The target is an AraC-type arabinose-binding/dimerisation domain-containing protein from Rhizobium.

Target sequence: MFGPMREYLRIPIRVEVVRADEIISASGERWDSVPHWAVECYGHGQMVVAETGVTLFNGSEALRAQPGDFVVRDHKGAFSVYDQTAFDQSFMPAHSAEVYKLHAA

Starting minibinder sequence: SLADVVFDILVAPVKAAVAAMPPGWGPELDDEVERQVYRAFLKEMKRQGLVADADDPDERIEEIFRERRIEVQGMIRHFRNLANQ

The predicted pose of the binder on its target:
Amino acid sequence: MFGPMREYLRIPIRVEVVRADEIISASGERWDSVPHWAVECYGHGQMVVAETGVTLFNGSEALRAQPGDFVVRDHKGAFSVYDQTAFDQSFMPAHSAEVYKLHAA
Amino acid sequence: SLADVVFDILVAPVKAAVAAMPPGWGPELDDEVERQVYRAFLKEMKRQGLVADADDPDERIEEIFRERRIEVQGMIRHFRNLANQ
């Protein structure tokens, strides 16, 4: 139990993530290399892919992800975009195996 | 970045141009919508001073817009579909 009994942590919520680079690379020939939800979004016009970046839509809201950015899809299906620094500050891998591999170096 | 500024400038004109079209309009009007977007984009780029007066600003602005045509066309399709729901 941490500190006083009045302190609690929020339960973390899982999100799905893909890099804009992977989407851009896949749009030529290799859609099997990205998550199925990204393929569906592209096919339904919720995602527009160009060499300069990825455009995403949350209804009437449009977002831009450039190469190097991370596209995050929350549990409600809404998109958000993070650069590398913001992503590292906001998210962690869901599985401890990836953290363990980093510590073994 | 310039790419982020250009993107922000394009979104509102696309929404406005799509909203100006007749209800139930189809892709046969996409070129007209794109032309309206370009005119609004040109005006806003000049207003913000993003192209130097001493150069040929229309030629440079045309190039910047042309580099974004895939995104603009995608936005037109998206907002048309949203409006036609």
């Amino acid at each position: 139990m941490f500190g006083p009994m009045r302190e609690y942590l929020r339960i973390p919520i899982r999100v799905e993530v893909v890099r804009a680079d992977e989407i851009i690379s896949a749009s030529g020939e290799r859609w099997d290399s990205v998550p199925h939800w990204a393929v569906e979004c592209y096919g339904h016009g919720q995602m527009v892919v160009a060499e300069t970046g990825v455009t995403l839509f949350n209804g009437s809201e449009a977002l831009r992800a450039q190469p190097g950015d991370f596209v995050v899809r929350d549990h409600k299906g809404a998109f958000s975009v993070y650069d590398q620094t913001a992503f590292d500050q906001s998210f962690m891998p869901a599985h401890s195996a990836e953290v363990y591999k980093l510590h073994a170096a | 970045s310039l790419a982020d500024v250009v993107f922000d400038i394009l979104v509102a004109p696309v929404k406005a141009a799509v909203a100006a079209m007749p209800p139930g309009w189809g892709p046969e009007l996409d070129d007209e919508v794109e032309r309206q977007v370009y005119r609004a984009f040109l005006k806003e780029m000049k207003r913000q001073g993003l192209v130097a007066d001493a150069d040929d600003p229309d030629e440079r602005i045309e190039e910047i817009f042309r580099e974004r045509r895939i995104e603009v066309q995608g936005m037109i399709r998206h907002f048309r579909n949203l409006a036609n729901q």

All structures and outcomes described here are computed predictions rather than measurements, and real binding may differ.

## Trial 1: S1T, H78M and F79I

Substituting S1T, H78M and F79I into the starting binder, the first template, is predicted to be strongly deleterious. In binder helix 3, H78 and F79 both rest against target F57; H78 also hydrogen-bonds to the target's G59 backbone, and F79 meets its S60. Binder S1 only grazes target Q66. The variant cannot be placed reliably on the target, perhaps because both rings beside F57 are gone.

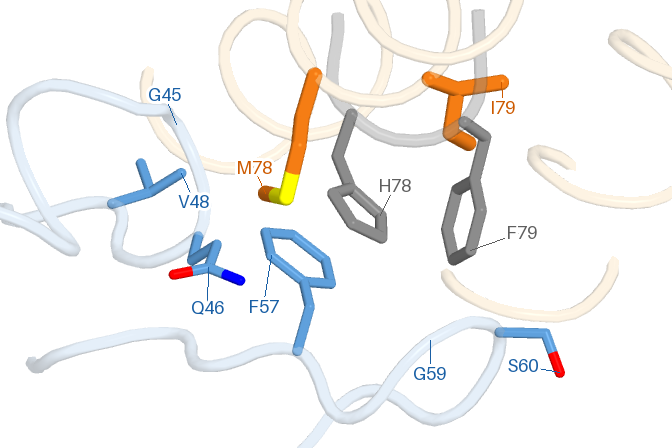
H78M and F79I overlaid on the template's pose, with old side chains gray, new ones orange, and target residues, including F57, G59 and S60, blue. In every panel, a dashed line is a polar contact in that particular model; the discussion ignores those that don't recur across predictions.

## Trial 2: N81R

N81R is predicted to strengthen binding. In binder helix 3, N81 has no stable contact with the target, whereas arginine just reaches target H44 and G45. The longer side chain may extend the edge of the interface, although the contact is light. This variant becomes the template.

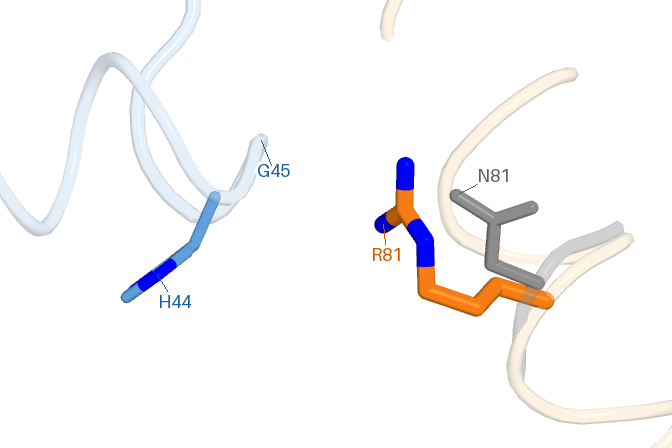
N81R beside target H44 and G45.

## Trial 3: A3S and F79Y

Together, A3S and F79Y are predicted to be beneficial. In binder helix 1, A3 only brushes target R64, while serine hydrogen-bonds to it. Binder Y79 keeps the ring's packing against target F57 and S60 and adds a hydrogen bond to the S60 backbone. Meanwhile, target R64 switches its salt bridge from binder D4 to binder E71, which also gains a hydrogen bond to target T55.

Each substitution adds a hydroxyl while preserving the rest of the side chain, and either could account for the gain. Both join the template.

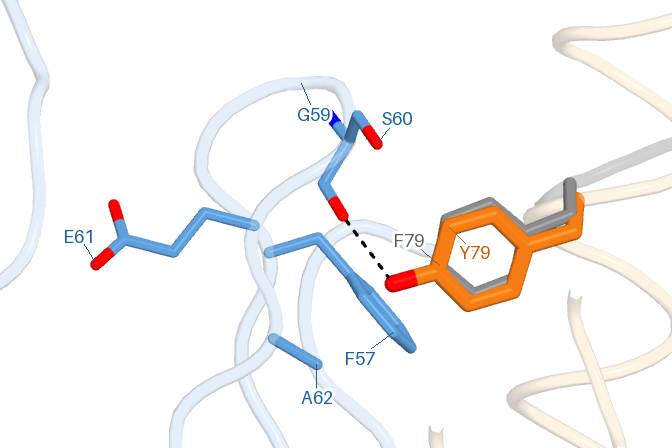
F79Y with target F57, G59, S60, E61 and A62.

## Trial 4: S3W, E71W and M75T

Predicted binding weakens sharply with S3W, E71W and M75T. In the template, S3 and E71 make polar contacts with target R64, E71 also engages target A50 and T55, and M75 lies against target F57. No dependable binding pose emerges for the variant. Tryptophan is bulky and cannot form a salt bridge, and threonine lacks methionine's reach, so any of the three may contribute.

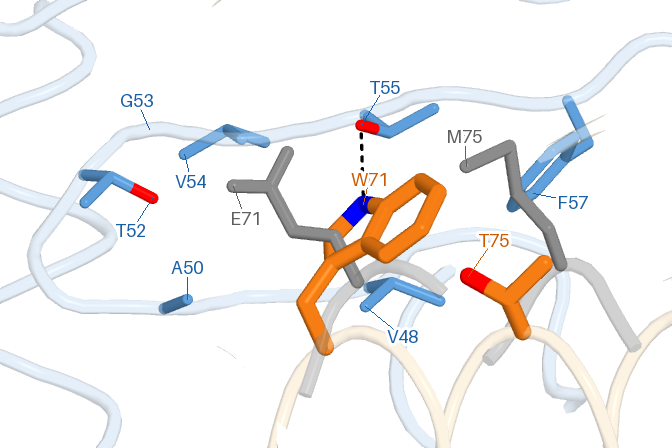
E71W and M75T near target A50, T55 and F57.

## Trial 5: R68Y, I70E and M75L

The combination of R68Y, I70E and M75L is predicted to be highly deleterious. Binder R68 sits near the like charge of target R64, and its replacement packs against target T52. Binder E70 keeps isoleucine's contact with target A50 and adds a hydrogen bond to the target's E51 backbone, while L75, like methionine, meets target F57.

Binder S1, S3 and D4 gain polar contacts, but binder F7 loses its packing against target A62 and L63, and binder E71 loses its hydrogen bond to target T55. The new contacts apparently fail to make up for those disturbed.

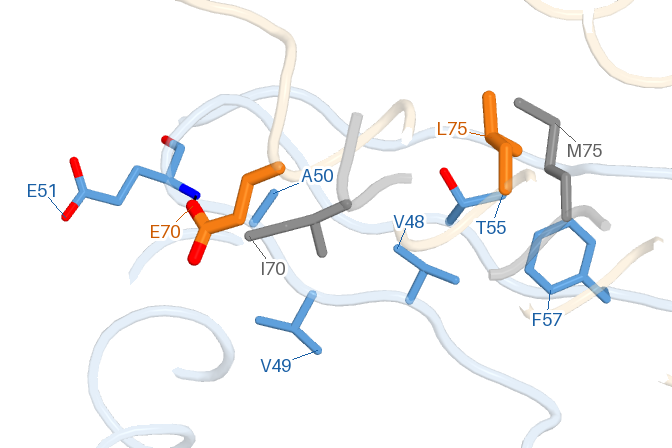
I70E and M75L with target A50, E51, T55 and F57.

## Trial 6: A52P

On its own, A52P is predicted to weaken binding greatly. This binder loop position has no lasting contact with the target as either residue, so contacts do not explain the result. Proline restricts backbone geometry and removes an amide hydrogen, which may disturb the loop.

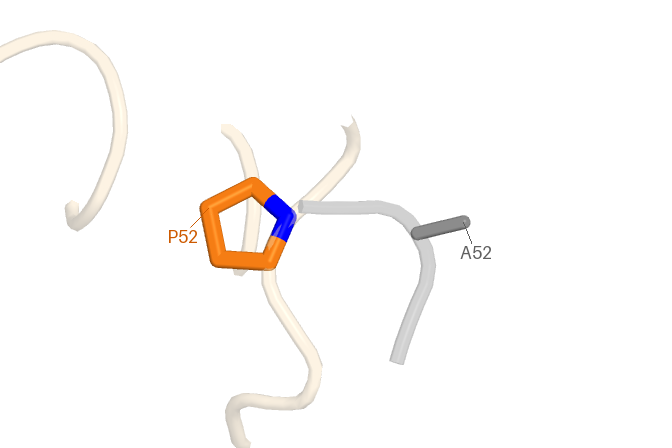
A52P, with the template superimposed on the variant's pose.

## Trial 7: V5I and A52P

Pairing V5I with A52P is predicted to be deleterious relative to the template. Neither binder position 5, in helix 1, nor position 52 engages the target steadily, before or after. The loss is smaller than with A52P alone, suggesting that isoleucine partly offsets the proline in a way the contacts do not reveal.

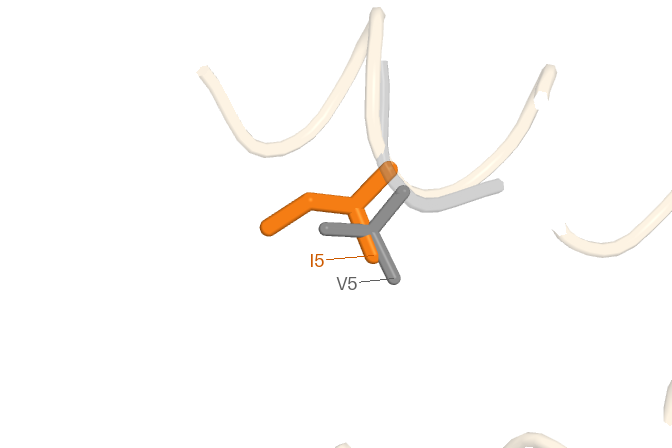
V5I in the binder, with no target residue near enough to show.

## Trial 8: E67L, I70M and H78M

E67L, I70M and H78M, all in binder helix 3, are predicted to weaken binding severely. The template's E67 skims target T52, its I70 rests on target A50, and its H78 contacts target F57 and G59. The variant's placement is uncertain. As in trial 1, methionine cannot reproduce histidine's hydrogen bond to the G59 backbone, a plausible cause that neither trial isolates.

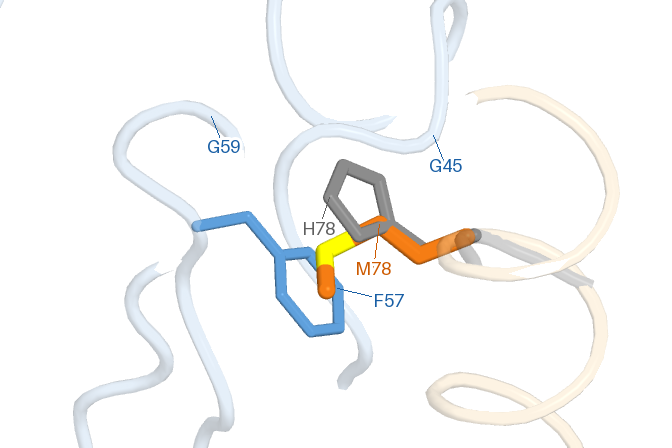
H78M overlaid on the template's pose, near target G45, F57 and G59.

## Trial 9: E67Y, H78F and Y79N

A strongly deleterious effect is predicted for E67Y, H78F and Y79N. Binder E67 is peripheral, but H78 and Y79 each combine packing against target F57 with a hydrogen bond to the target backbone. Phenylalanine offers a ring without the polar group, and asparagine a polar group without the ring. This patch may need both features, although the variant yields no trustworthy pose in which to check.

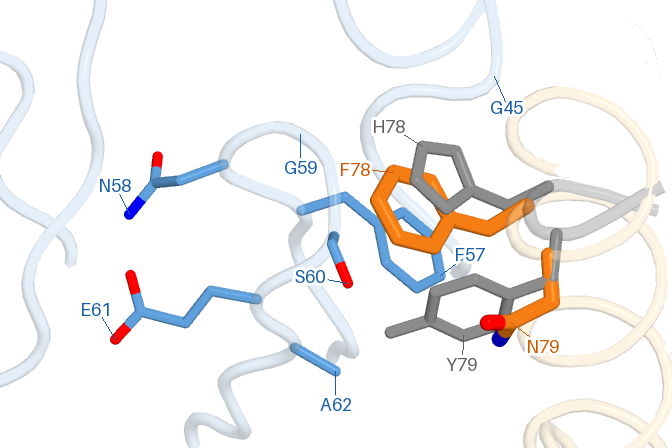
H78F and Y79N superimposed on the template's pose, with target F57, G59 and S60.

## Trial 10: F7W and V11N

In binder helix 1, F7W and V11N are predicted to weaken binding substantially. The template's F7 lies across target T55, A62, L63 and R64, with V11 alongside on target A62. The variant finds no convincing position on the target. Tryptophan may be too large for this surface, and asparagine may be poorly suited to covering an alanine's methyl group.

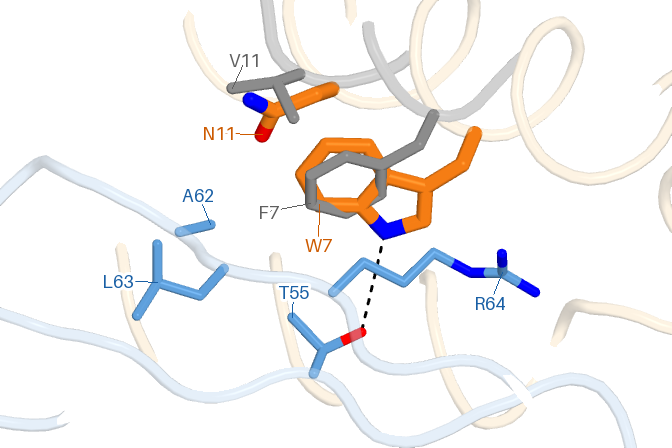
F7W and V11N with target T55, A62, L63 and R64.

## Trial 11: K15D and M75I

Combining K15D with M75I is predicted to be very deleterious. Binder K15 hydrogen-bonds to both the backbone and the side chain of target S60, while binder M75 leans on target F57. The new contacts cannot be assigned with confidence. Aspartate is shorter than lysine and cannot donate hydrogen bonds when charged, and branched isoleucine may fit less well than flexible methionine.

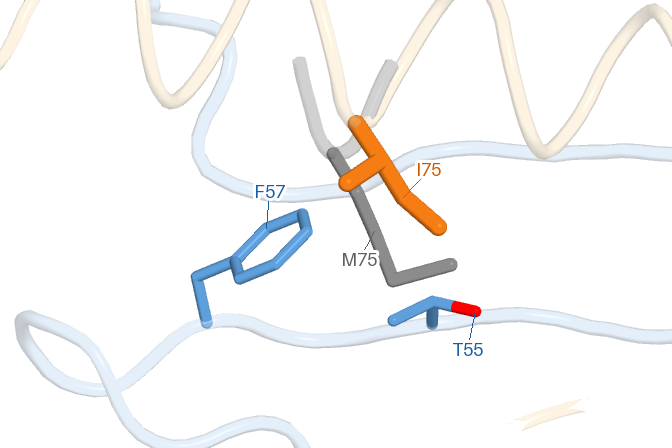
M75I beside target T55 and F57.

## Trial 12: V51D, I70K and M75L

With V51D, I70K and M75L, binding is predicted to be far weaker. Binder loop position 51 makes no consistent target contact either way, and L75 retains the contact with target F57. Where binder I70 packs against target A50, lysine only grazes target V48 and A50.

Binder D4 regains its salt bridge to target R64, but binder F7 loses target L63, and binder E71 meets target T52 while losing its hydrogen bond to T55. Both losses echo trial 5, which also combines a charge at position 70 with M75L, so either feature could be responsible.

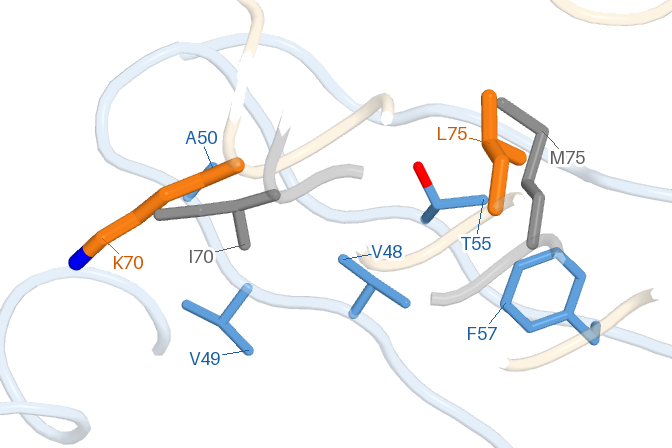
I70K and M75L near target V48, A50, T55 and F57.

## Trial 13: W25Y

W25Y is predicted to be neutral. Neither aromatic residue holds a contact with the target from this binder loop, which seems to tolerate the exchange. The template keeps W25.

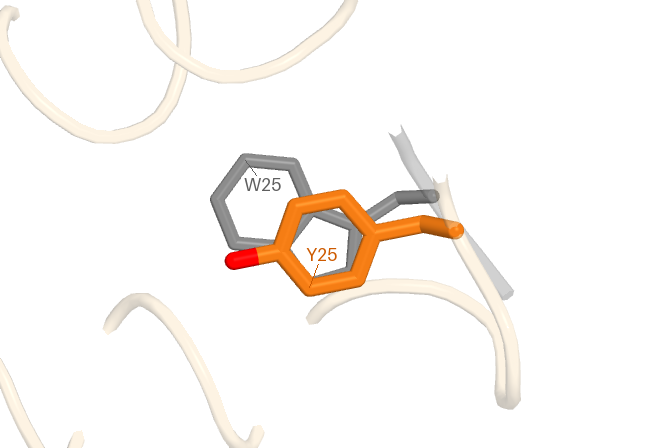
W25Y in the binder, with no target residue in range.

## Trial 14: R68G and E71Q

R68G with E71Q is predicted to be severely deleterious. Removing binder R68 eliminates a like charge near target R64, but neutralizing binder E71 removes the charge behind its salt bridge to that same arginine. Without a reliable pose, the fate of E71's contacts with target A50 and T55 is unknown. The lost salt bridge, or glycine's tendency to destabilize helices, may outweigh any relief of repulsion.

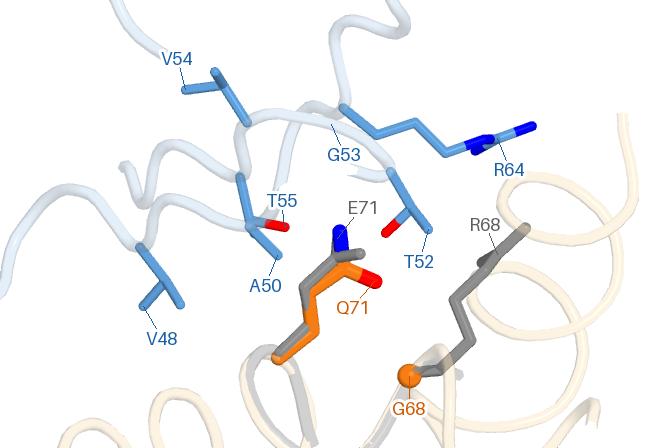
E71Q and R68G with target A50, T52, T55 and R64.

## Trial 15: P13D, L29A and L42K

The set P13D, L29A and L42K is predicted to strengthen binding. Position 13 lies in binder helix 1 and the others in helix 2, and none makes a stable target contact before or after, so the interface offers no explanation. Replacing a helical proline or shedding hydrophobic side chains might favor the binder's fold, but these effects are not separated. All three enter the template.

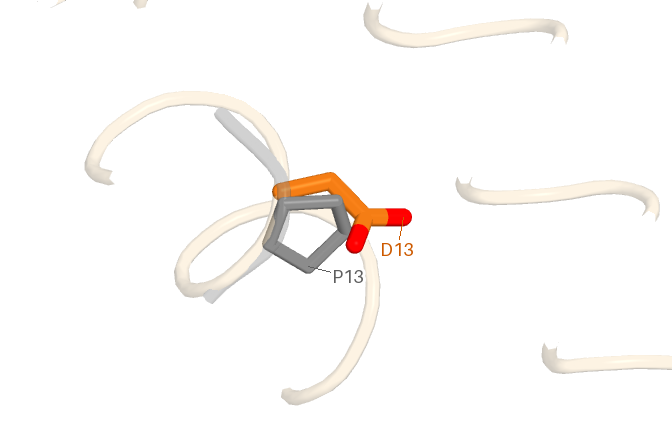
P13D in the binder, with no target residue close enough to appear.

## Trial 16: L82H

L82H is predicted to be deleterious. Near the end of binder helix 3, leucine rests against target S60, whereas histidine settles on target G59. Binder K15 trades its hydrogen bond to the S60 side chain for simple packing, and binder S3 gains a hydrogen bond to target Q66. Leucine may therefore help maintain the arrangement around target S60.

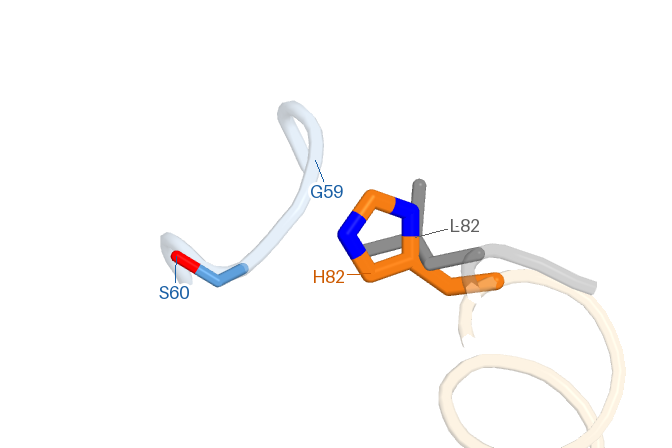
L82H beside target G59 and S60.

## Trial 17: F7Y, R68H and Y79R

Introducing F7Y, R68H and Y79R is predicted to weaken binding greatly. In the template, F7 covers target T55 and A62 through R64, R68 lies near target R64, and Y79 engages target F57 and S60. The variant has no well-defined pose. An added hydroxyl at position 7 may lack room or a partner, and arginine may replace the ring at 79 poorly; the part played by R68H is unclear.

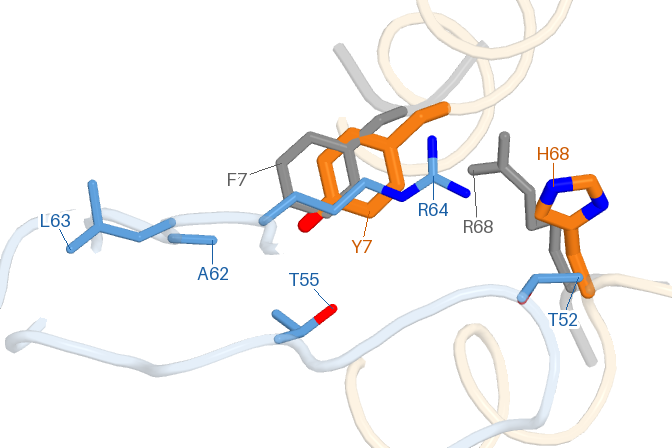
F7Y and R68H with target T52, T55, A62, L63 and R64.

## The resulting design

The best design is the template from trial 15, carrying A3S, P13D, L29A, L42K, F79Y and N81R. It is predicted to bind much more strongly than the starting binder, through a confidently modelled interface.

Final sequence: SLSDVVFDILVADVKAAVAAMPPGWGPEADDEVERQVYRAFKKEMKRQGLVADADDPDERIEEIFRERRIEVQGMIRHYRRLANQ

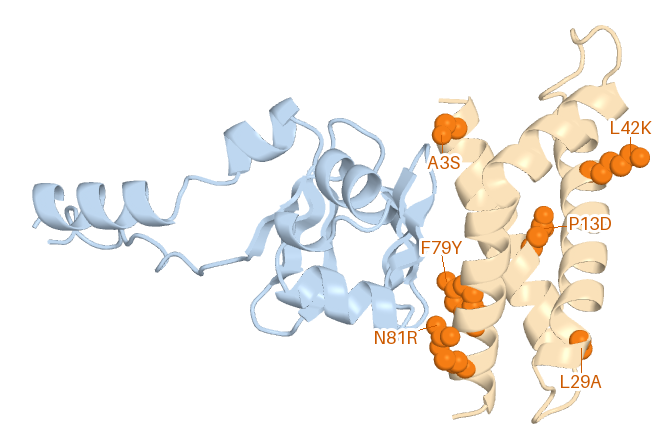
The final complex, with the target pale blue, the binder pale orange, and side chains that differ from the start as orange spheres.

## What this target wants from a binder

Around target F57, G59 and S60, the predictions favor rings that both pack and hydrogen-bond to the backbone, namely binder H78 and Y79. These are supported by a flexible methionine at binder position 75, against target T55 and F57, and by leucine at 82 and a long donor, lysine, at 15, both on target S60. Arginine is favored at binder position 81, where it hydrogen-bonds to the target's G45 backbone in the final model.

Along the target's strands, the preferred binder residues are hydrophobic: F7 and V11 around target A62, and I70 on target A50. An acidic residue at binder position 71 serves both target T55 and R64.

The predictions argue against proline at binder position 52 and histidine at 82. They also disfavor combinations that strip the rings from 78 or 79, put a charge at 70, neutralize 71, enlarge 7 or replace M75, although those substitutions are never tested alone. Overall, they favor adding polar contacts while leaving the existing packing intact.